Q: The target is RNA 2',3'-cyclic phosphodiesterase from Thermicanus, in a sequence that may be one domain of the protein: MQDKKARVFIAIPFPGDQRPLISSWMEKAKKKIPFKRWVHQDDLHITLQFLGDTPAELLPSVRKKLHLLVQENPPFSLLLTGLGFFGKKEAPRVLWGAVDGVDGAFKQLLTLRQKVVQLMGEIGFQPEERPYRPHLTLARHYMEGEAPFPPLHELERGKRGIPPFPASKEVPLPFLVNEIVLYKTHFGQTPMYEVLDRFPLRGPASPHQYFNAKPS
The starting binder is a 126-residue nanobody: QVQLQESGGGLVQAGGSLRLSCAASGSISSDNVMGWYRQAPGKEREFVAGINTDGDTDYADSVKGRFTISRDNAKNTVYLQMNSLKPEDTAVYYCAVLALVVDEDGNGPYDEDLYWGQGTQVTVSS

Here is the predicted structure of the unmutated complex.
């Protein structure tokens, strides 16, 4: 018997202590907004690179590259700033939480992703040619037979019996990026993703990347 | 949009055979996983078999040696050959596809998405 391939991707996990806030909103939203699949809170993540079906013998090389990568890349903070979607306005394929950053943090995310793509290319993974658009997926596959998907601002502001989304451009939700994770996808399971390995970001911090709260 | 068209279910005697087919249409990434799940009355939906575009297969223990999954990549069609059928194989069989999503303008991939068929009944009589 041989386990030949694992379907894997590299991602930033959404911090565990903030997942219930997002999940609480999703549980109320799914009663009113007919997406076929809503993301389990333990599956919340921001994808850096899909690797696809990967031979098991390549996984040690993937792990080695990611281990080296994180030694030179420090933790940083990002912001959730509202909602967005991919696909048709009336029936989106994906509903997502919008990701941004301050003081160069968004550029740091893009640079981290570029480094991942470069290192995976050294072991034979071909990068996606389309533009990278980081996001936090919340739901998939709007069911068009119900009603047209409502305007985003109605979801963000808490209309239709749904509370406001926990983040907006006016009141963004900060979250810490302190690790990257190698996930395995399990077809038809919930939660869908198994953590194969965690890679804490350990690079030298710059002063503007950390939030030092002063006691009052 | 991705659409799944299942066929091949029906009634069969124990020890018999059936072949299920599922054709996927629409914007589907070339790197996908196709497969089959089943749900018997009063039970949870369970994995049966899966196959990727390179032909690598996986099977639930309960069907190993009796069921064979295959695919035609050019037609985006997956097949399940079910031999030596038992009454406990009675269930609604669902086609499923895991694929990367692209939008109508060719942008993406933004996420992987799981698409389900409507199901086809397989009934195995004694």
């Amino acid at each position: 018997m041989q386990d030949k391939k694992a379907r894997v991707f590299i991602a930033i996990p959404f911090p565990g202590d903030q997942r219930p806030l997002i999940s609480s909103w999703m549980e109320k939203a799914k009663k009113k907004i007919p997406f076929k699949r809503w993301v389990h809170q333990d599956d919340l993540h921001i994808t850096l690179q899909f690797l696809g079906d990967t031979p098991a013998e390549l996984l040690p090389s993937v792990r080695k590259k990611l281990h080296l990568l994180v030694q030179e890349n420090p933790p940083f903070s990002l912001l959730l700033t509202g909602l967005g979607f991919f696909g048709k306005k009336e029936a989106p394929r994906v509903l997502w939480g919008a990701v941004d950053g301050v003081d160069g943090a968004f550029k740091q995310l893009l640079t981290l992703r570029q480094k991942v793509v470069q290192l995976m290319g050294e072991i034979g993974f071909q990068p996606e040619e389309r533009p990278y658009r980081p996001h936090l997926t919340l739901a998939r596959h709007y069911m068009e037979g119900e009603a047209p998907f409502p305007p985003l601002h109605e979801l963000e502001r808490g209309k239709r019996g749904i509370p406001p989304f926990p983040a907006s451009k006016e009141v963004p939700l900060p979250f810490l990026v302190n690790e990257i994770v190698l996930y395995k996808t399990h077809f038809g399971q919930t939660p869908m993703y198994e953590v194969l390995d965690r890679f804490p970001l350990r690079g030298p911090a710059s002063p503007h990347q950390y939030f030092n709260a002063k006691p009052s | 949009q991705v659409q799944l068209q299942e066929s091949g279910g029906g009634l069969v005697q124990a020890g018999g055979s059936l072949r299920l087919s599922c054709a996927a249409s629409g914007s589907i990434s070339s790197d996908n996983v196709m497969g089959w799940y089943r749900q018997a009355p009063g039970k949870e939906r369970e994995f049966v078999a899966g196959i990727n575009t390179d032909g690598d297969t996986d099977y639930a223990d309960s069907v190993k040696g009796r069921f064979t999954i295959s695919r035609d990549n050019a037609k985006n069609t997956v097949y399940l050959q079910m031999n030596s059928l038992k009454p406990e194989d009675t269930a609604v069989y669902y086609c499923a596809v895991l694929a990367l999503v692209v939008d109508e303008d060719g942008n993406g991939p933004y996420d992987e998405d799981l698409y389900w068929g409507q199901g086809t009944q397989v009934t195995v009589s004694s």
Residues in both chains are counted straight along the sequence, not by an antibody numbering scheme. What does the site on the target look like?

A: It is rich in positive charge, with greasy patches in between. Target residues K4, K5, R7, R37, R93, R130, R133 and R140 supply the charge, F50, F86, F187 and M192 the nonpolar surface, and D53 and E128 are acidic spots. In the starting model, the nanobody's long CDR3 does most of the work. Its L98 and L114 lie against F187, L100 meets F50, E112 pairs with R7, and D113 pairs with R37. CDR1 adds D31 and V33 near R7, and CDR2 places D54 and D56 by K5. All of these structures, and every effect discussed below, come from computation; no experiment has tested them.

Q: Take Y110F in CDR3 first. What does Y110 do, and what does the edit change?

A: Binder Y110 sets its ring against target F86, and its backbone hydrogen-bonds to H135. The edit removes only the ring's hydroxyl. It is predicted to be neutral, so the reference stays as it was. F110 keeps F86 and also touches Y132, R133 and H135, while its backbone bonds to T47 instead. The likely reason is that the aromatic ring is retained and the lost hydroxyl had no modelled partner.

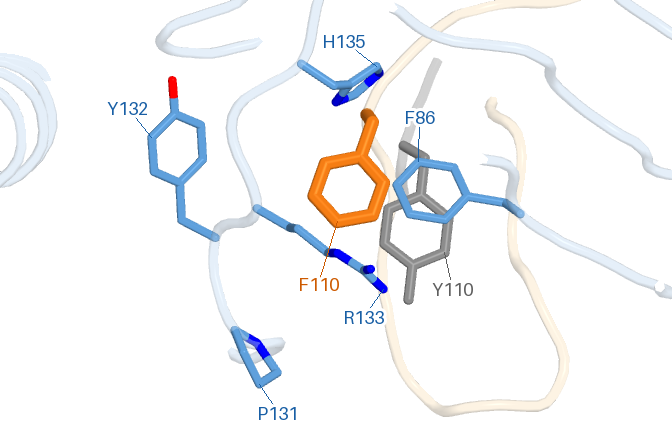
Close-up of Y110F, with the old side chain in gray, the new one in orange and target residues F86, P131, Y132, R133 and H135 in blue. In every panel, a dashed line is a polar contact in that particular model; the text counts only contacts that most of the models share.

Q: Next is E112G, also in CDR3. What is at stake there?

A: E112 forms a salt bridge with target R7, lies against R7 and F50, and hydrogen-bonds to R140 through its backbone. Glycine has no side chain to offer. The edit is predicted to destabilize the complex strongly, and the reference is unchanged. The model gives no reliable placement for G112, so its new contacts can't be read. Loss of the negative charge facing R7 is a probable cause.

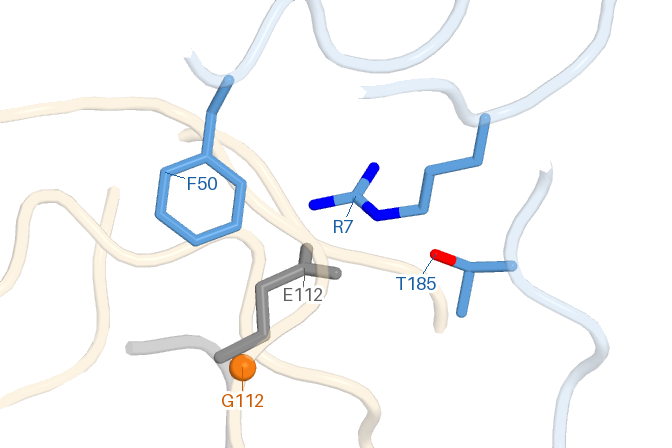
Close-up of E112G laid onto the earlier design's pose, with target residues R7, F50 and T185.

Q: What about a design with two edits, D31N in CDR1 and D56H in CDR2?

A: D31 bonds to target R7 twice over, by a backbone hydrogen bond and a side-chain salt bridge, though it also sits near the like-charged D53. D56 forms a salt bridge with K5. The pair is predicted to bind more weakly, by a plain margin, and is not kept. N31 holds only the backbone bond to R7, H56 merely rests against K5, and L98 loses M192. Giving up two acids beside basic residues probably hurts, but the design can't say which edit matters more.

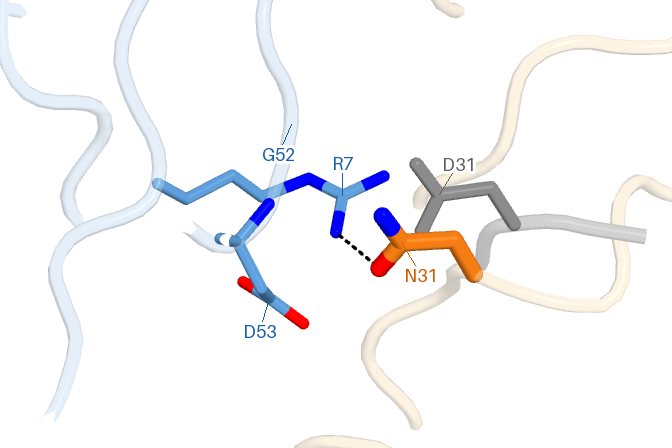
Close-up of D31N, with target residues R7, G52 and D53.

Q: D111L puts a greasy side chain in CDR3. What did the aspartate do?

A: D111 forms a salt bridge with target R140 and a hydrogen bond with T137. The edit is computed to be highly unfavorable, so D111 stays in the reference. No dependable position emerges for L111. Leucine can neither pair with R140 nor hydrogen-bond to T137 through its side chain, which may account for the loss.

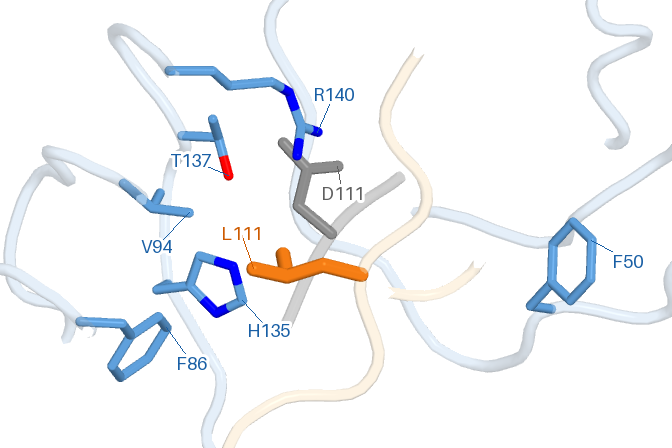
Close-up of D111L, with target residues F50, F86, V94, H135, T137 and R140.

Q: And V97Y, near the start of CDR3?

A: V97 has only a marginal contact with target F187. The larger, aromatic tyrosine is predicted to impair binding, clearly though not drastically, and the reference keeps valine. Y97 touches F187 no more than V97 did. Elsewhere, E112 gains a hydrogen bond to T185 while L98 loses M192. These mixed changes don't really explain the result.

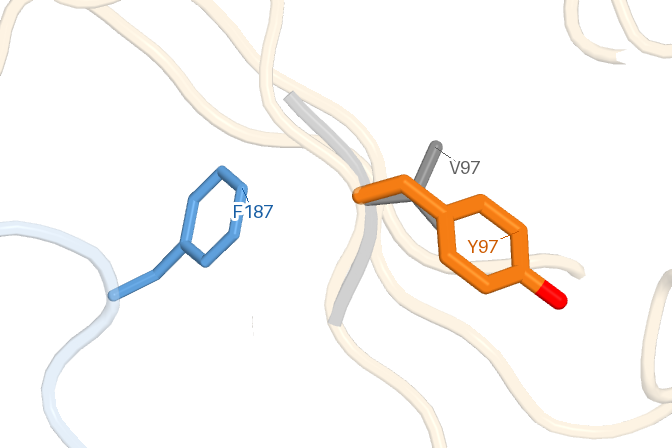
Close-up of V97Y, with target residue F187.

Q: Another double: N32Y in CDR1 with E112S in CDR3. Could serine stand in for the glutamate?

A: N32 makes only slight contact with target R7, whereas E112 has the salt bridge to R7, the contact with F50 and the backbone bond to R140. Together the edits are predicted to be strongly deleterious, and neither is carried forward. Neither new residue is placed reliably. Serine is polar but uncharged, so losing the charge pair with R7 is again a plausible cause; any part played by N32Y is not isolated.

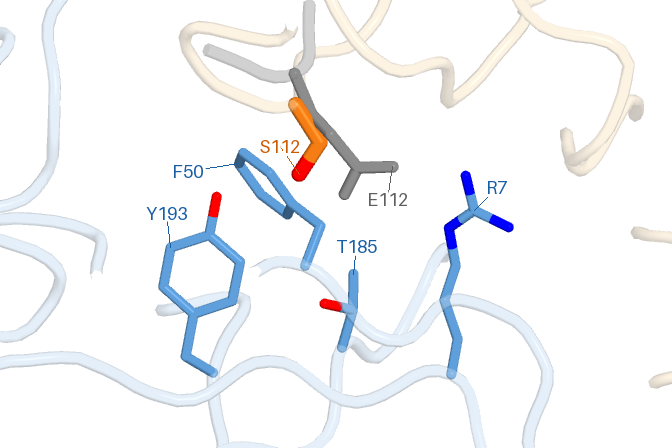
Close-up of E112S, with target residues R7, F50, T185 and Y193.

Q: V33W would add a lot of surface in CDR1. What does V33 touch?

A: V33 nestles against target R7 and F187. The edit is predicted to destabilize the complex by a large margin, so valine remains. The model doesn't settle on a trustworthy place for W33. The indole is far bulkier than valine's side chain, and crowding is the likeliest explanation.

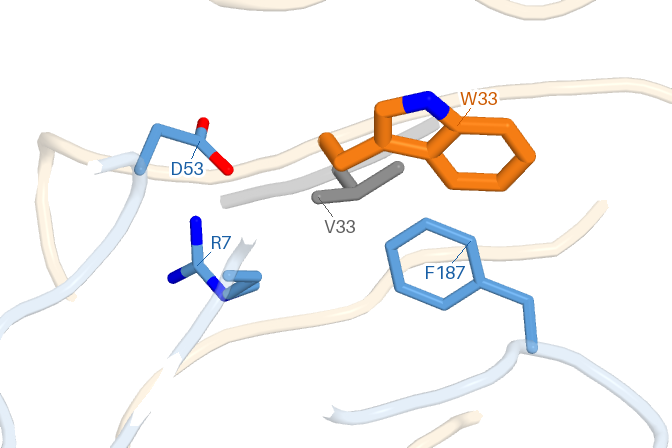
Close-up of V33W, with target residues R7, D53 and F187.

Q: V102R places a positive charge in the middle of CDR3, on a site already full of arginines. What is nearby?

A: V102 only grazes target R130, but the acidic E128 is close too. The edit is predicted to improve binding, and R102 joins the reference. It forms a salt bridge with E128, which probably outweighs two losses elsewhere: L98's contact with M192 and D111's hydrogen bond to T137.

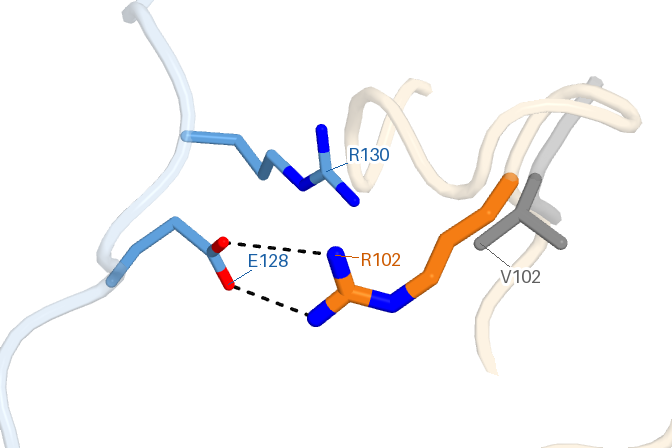
Close-up of V102R, with target residues E128 and R130.

Q: With R102 in place, what of D56R in CDR2 together with L98E in CDR3?

A: In this reference D56 lies against target K5, and L98 against F187. The double edit is computed to be very unfavorable and is dropped. Neither new side chain has a reliable placement. Both changes look mismatched, since arginine would bring positive charge towards K5 and glutamate would bring charge to a nonpolar surface. Their separate shares are unknown.

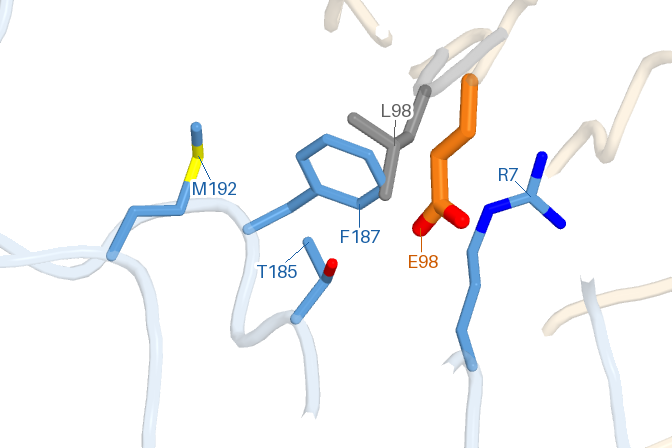
Close-up of L98E, with target residues R7, T185, F187 and M192.

Q: Another design combines A99P with R102V, which returns position 102 to its starting residue. What do those two residues do?

A: A99 has no steady contact with the target, while R102 holds the salt bridge with E128. The pair is predicted to bind much more weakly, and the reference keeps A99 and R102. No contacts can be read with confidence for either new residue. Valine can't replace the charge pair with E128, but the drop looks larger than that step alone would suggest, so the proline may contribute too.

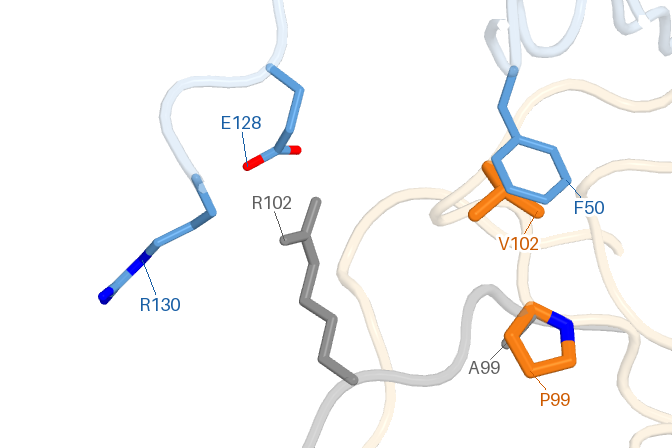
Close-up of R102V and A99P laid onto the earlier design's pose, with target residues F50, E128 and R130.

Q: A96I is a modest enlargement at the base of CDR3. Does A96 have room to grow?

A: A96 sits against target F187, and isoleucine would extend the same nonpolar character. Even so, the edit is predicted to impair binding severely, and alanine stays. I96 still meets F187, and the backbone of L114 gains a hydrogen bond to R37. The listed contacts therefore don't show the cause; the extra bulk may simply fit poorly.

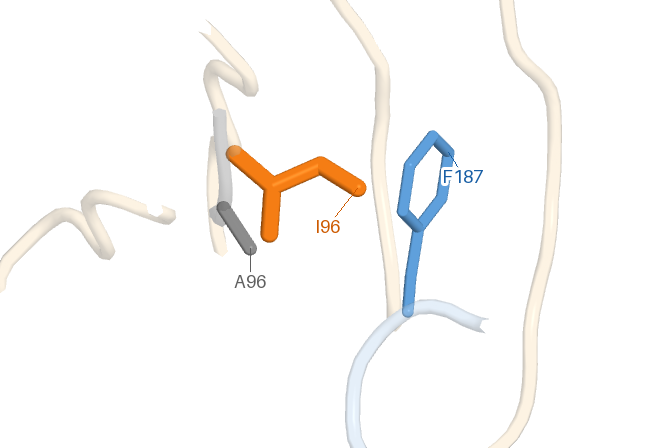
Close-up of A96I, with target residue F187.

Q: Position 111 comes up again, this time as D111S. What would serine give up?

A: It would give up the negative charge that pairs D111 with target R140. The edit is predicted to bind more tightly, and S111 enters the reference. S111 hydrogen-bonds to R140, so a polar link survives. Around it, G108 gains a backbone bond to R130, and P109 moves onto F86 but leaves F50 and E128. R102 loses its salt bridge with E128 and ends up near the like-charged R130. These gains and losses don't fully explain the improvement.

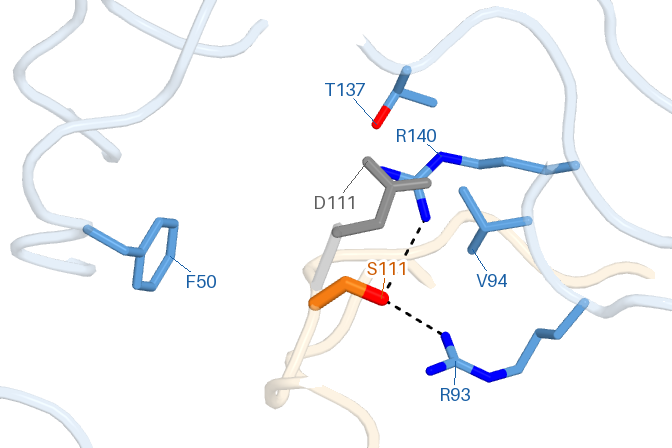
Close-up of D111S, with target residues F50, R93, V94, T137 and R140.

Q: From that reference, what about S111F?

A: S111 has its hydrogen bond to target R140, and phenylalanine swaps that polar group for a large ring. The edit is predicted to destabilize the complex to a plain degree, so serine is retained. F111 lies against R93 and V94. The backbone of L114 gains a bond to R37, while that of Y110 loses one to E128. A side chain unable to hydrogen-bond to R140 is the probable weakness.

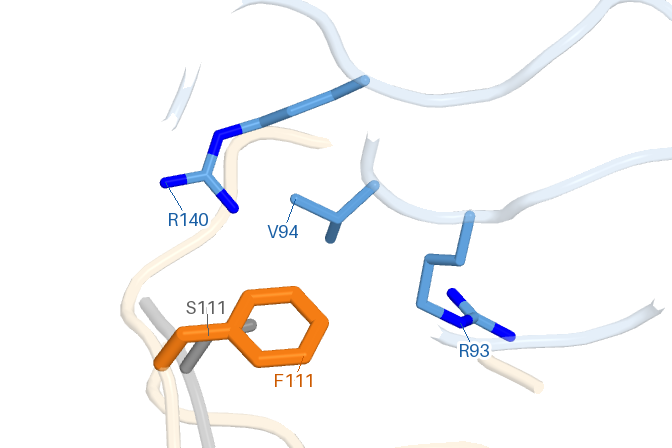
Close-up of S111F, with target residues R93, V94 and R140.

Q: L98I swaps one nonpolar side chain for another of equal size. What does L98 touch now?

A: It lies against target F187 and M192. The edit is predicted to be strongly deleterious, and leucine stays. I98 has no dependable modelled position. Since size and polarity are essentially unchanged, the difference in branching is the natural suspect: this spot seems to depend on leucine's shape.

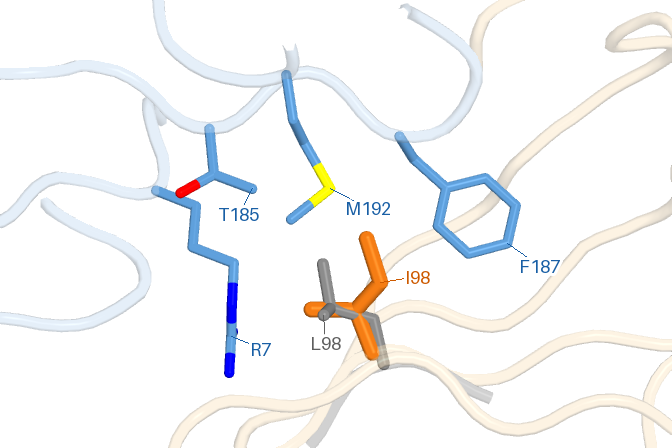
Close-up of L98I, with target residues R7, T185, F187 and M192.

Q: Now D54G in CDR2 with Y110R in CDR3. One removes a charge and the other adds one. What are the old contacts?

A: D54 forms a salt bridge with target K5. Y110 lies against E128 and bonds to it through its backbone. The pair is predicted to stabilize the complex, and both edits are carried forward. G54 has no steady contact, but R110 forms a salt bridge with E128, and D105 comes to rest on G87. The new charge pair is a reasonable source of the gain, although the two edits were not separated.

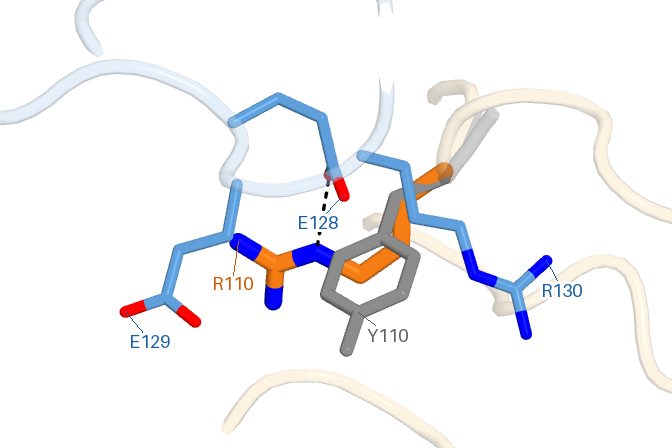
Close-up of Y110R, with target residues E128, E129 and R130.

Q: What does G35P do at the end of CDR1?

A: G35 makes only slight contact with target F187. The edit is computed to be severely unfavorable, and glycine stays in the reference. P35 makes no steady contact. A96 and L114 both lose F187, and D105 loses G87, while D103 gains a hydrogen bond to the backbone of G87. Proline restricts the backbone, which may disturb the neighbouring loops.

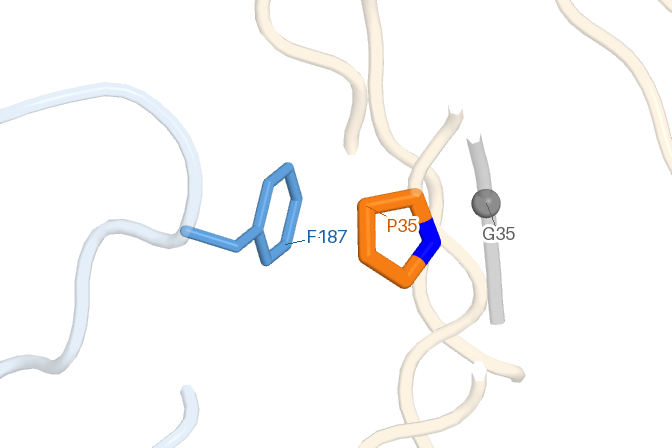
Close-up of G35P, with target residue F187.

Q: And N107Y with D113Y, both in CDR3?

A: N107 makes light contact with target R130 and R133. D113 is busier, with salt bridges to R37 and R140 and a hydrogen bond to H141. The double edit is predicted to weaken binding greatly, and the reference is unchanged. Y107 gains a backbone bond to R133, and Y113 rests on R93 and H141. In CDR2, N52, T53 and D56 gain polar contacts, but D31 loses its salt bridge with R7 and Y37 its bond to the backbone of F187. Losing the acid at 113 is the likelier harm, though N107Y is not ruled out.

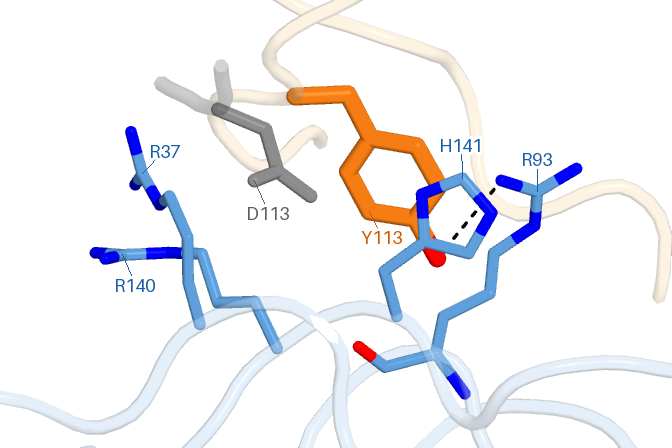
Close-up of D113Y, with target residues R37, R93, R140 and H141.

Q: Which design is the overall best, then?

A: It is the one carrying D54G, V102R, Y110R and D111S, and it is predicted to bind far more tightly than the start. Its sequence is: QVQLQESGGGLVQAGGSLRLSCAASGSISSDNVMGWYRQAPGKEREFVAGINTGGDTDYADSVKGRFTISRDNAKNTVYLQMNSLKPEDTAVYYCAVLALVRDEDGNGPRSEDLYWGQGTQVTVSS
In its model, R110 holds the salt bridge with target E128, while R102 now lies by R130 despite their like charges. S111 hydrogen-bonds to R93 and R140. E112 still pairs with R7, and D113 with R37 and R140.

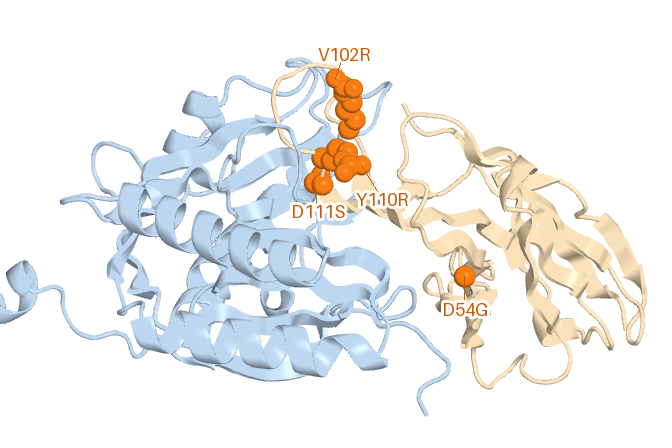
The whole final complex, with the target in pale blue, the binder in pale orange and the side chains that differ from the start as orange spheres.

Q: What does this target want from a binder?

A: The predictions favor acids facing its basic residues. E112 is the clearest case: glycine fails there alone, and serine fails alongside N32Y. D113, D31 and D56 appear to follow the same rule, but they were changed only in pairs. An acid is not always best, however. At 111 the small, polar serine is favored over aspartate, and leucine and phenylalanine both do worse than the residue they replace.

Around F187, the predictions favor a close nonpolar fit over added bulk: leucine at 98, alanine at 96 and valine at 33. Isoleucine fails at both 98 and 96, and tryptophan fails at 33. Valine at 97 and glycine at 35 are also best left alone.

Near E128, positive charge is favored. Arginine helps at 102 by itself, and at 110 it belongs to a favorable pair, where phenylalanine had made no difference. D54 seems dispensable, at least alongside Y110R. What to avoid, then, is removing the acid at 112, enlarging the residues that meet F187, putting greasy side chains at 111, and introducing proline at 35 or, more tentatively, at 99.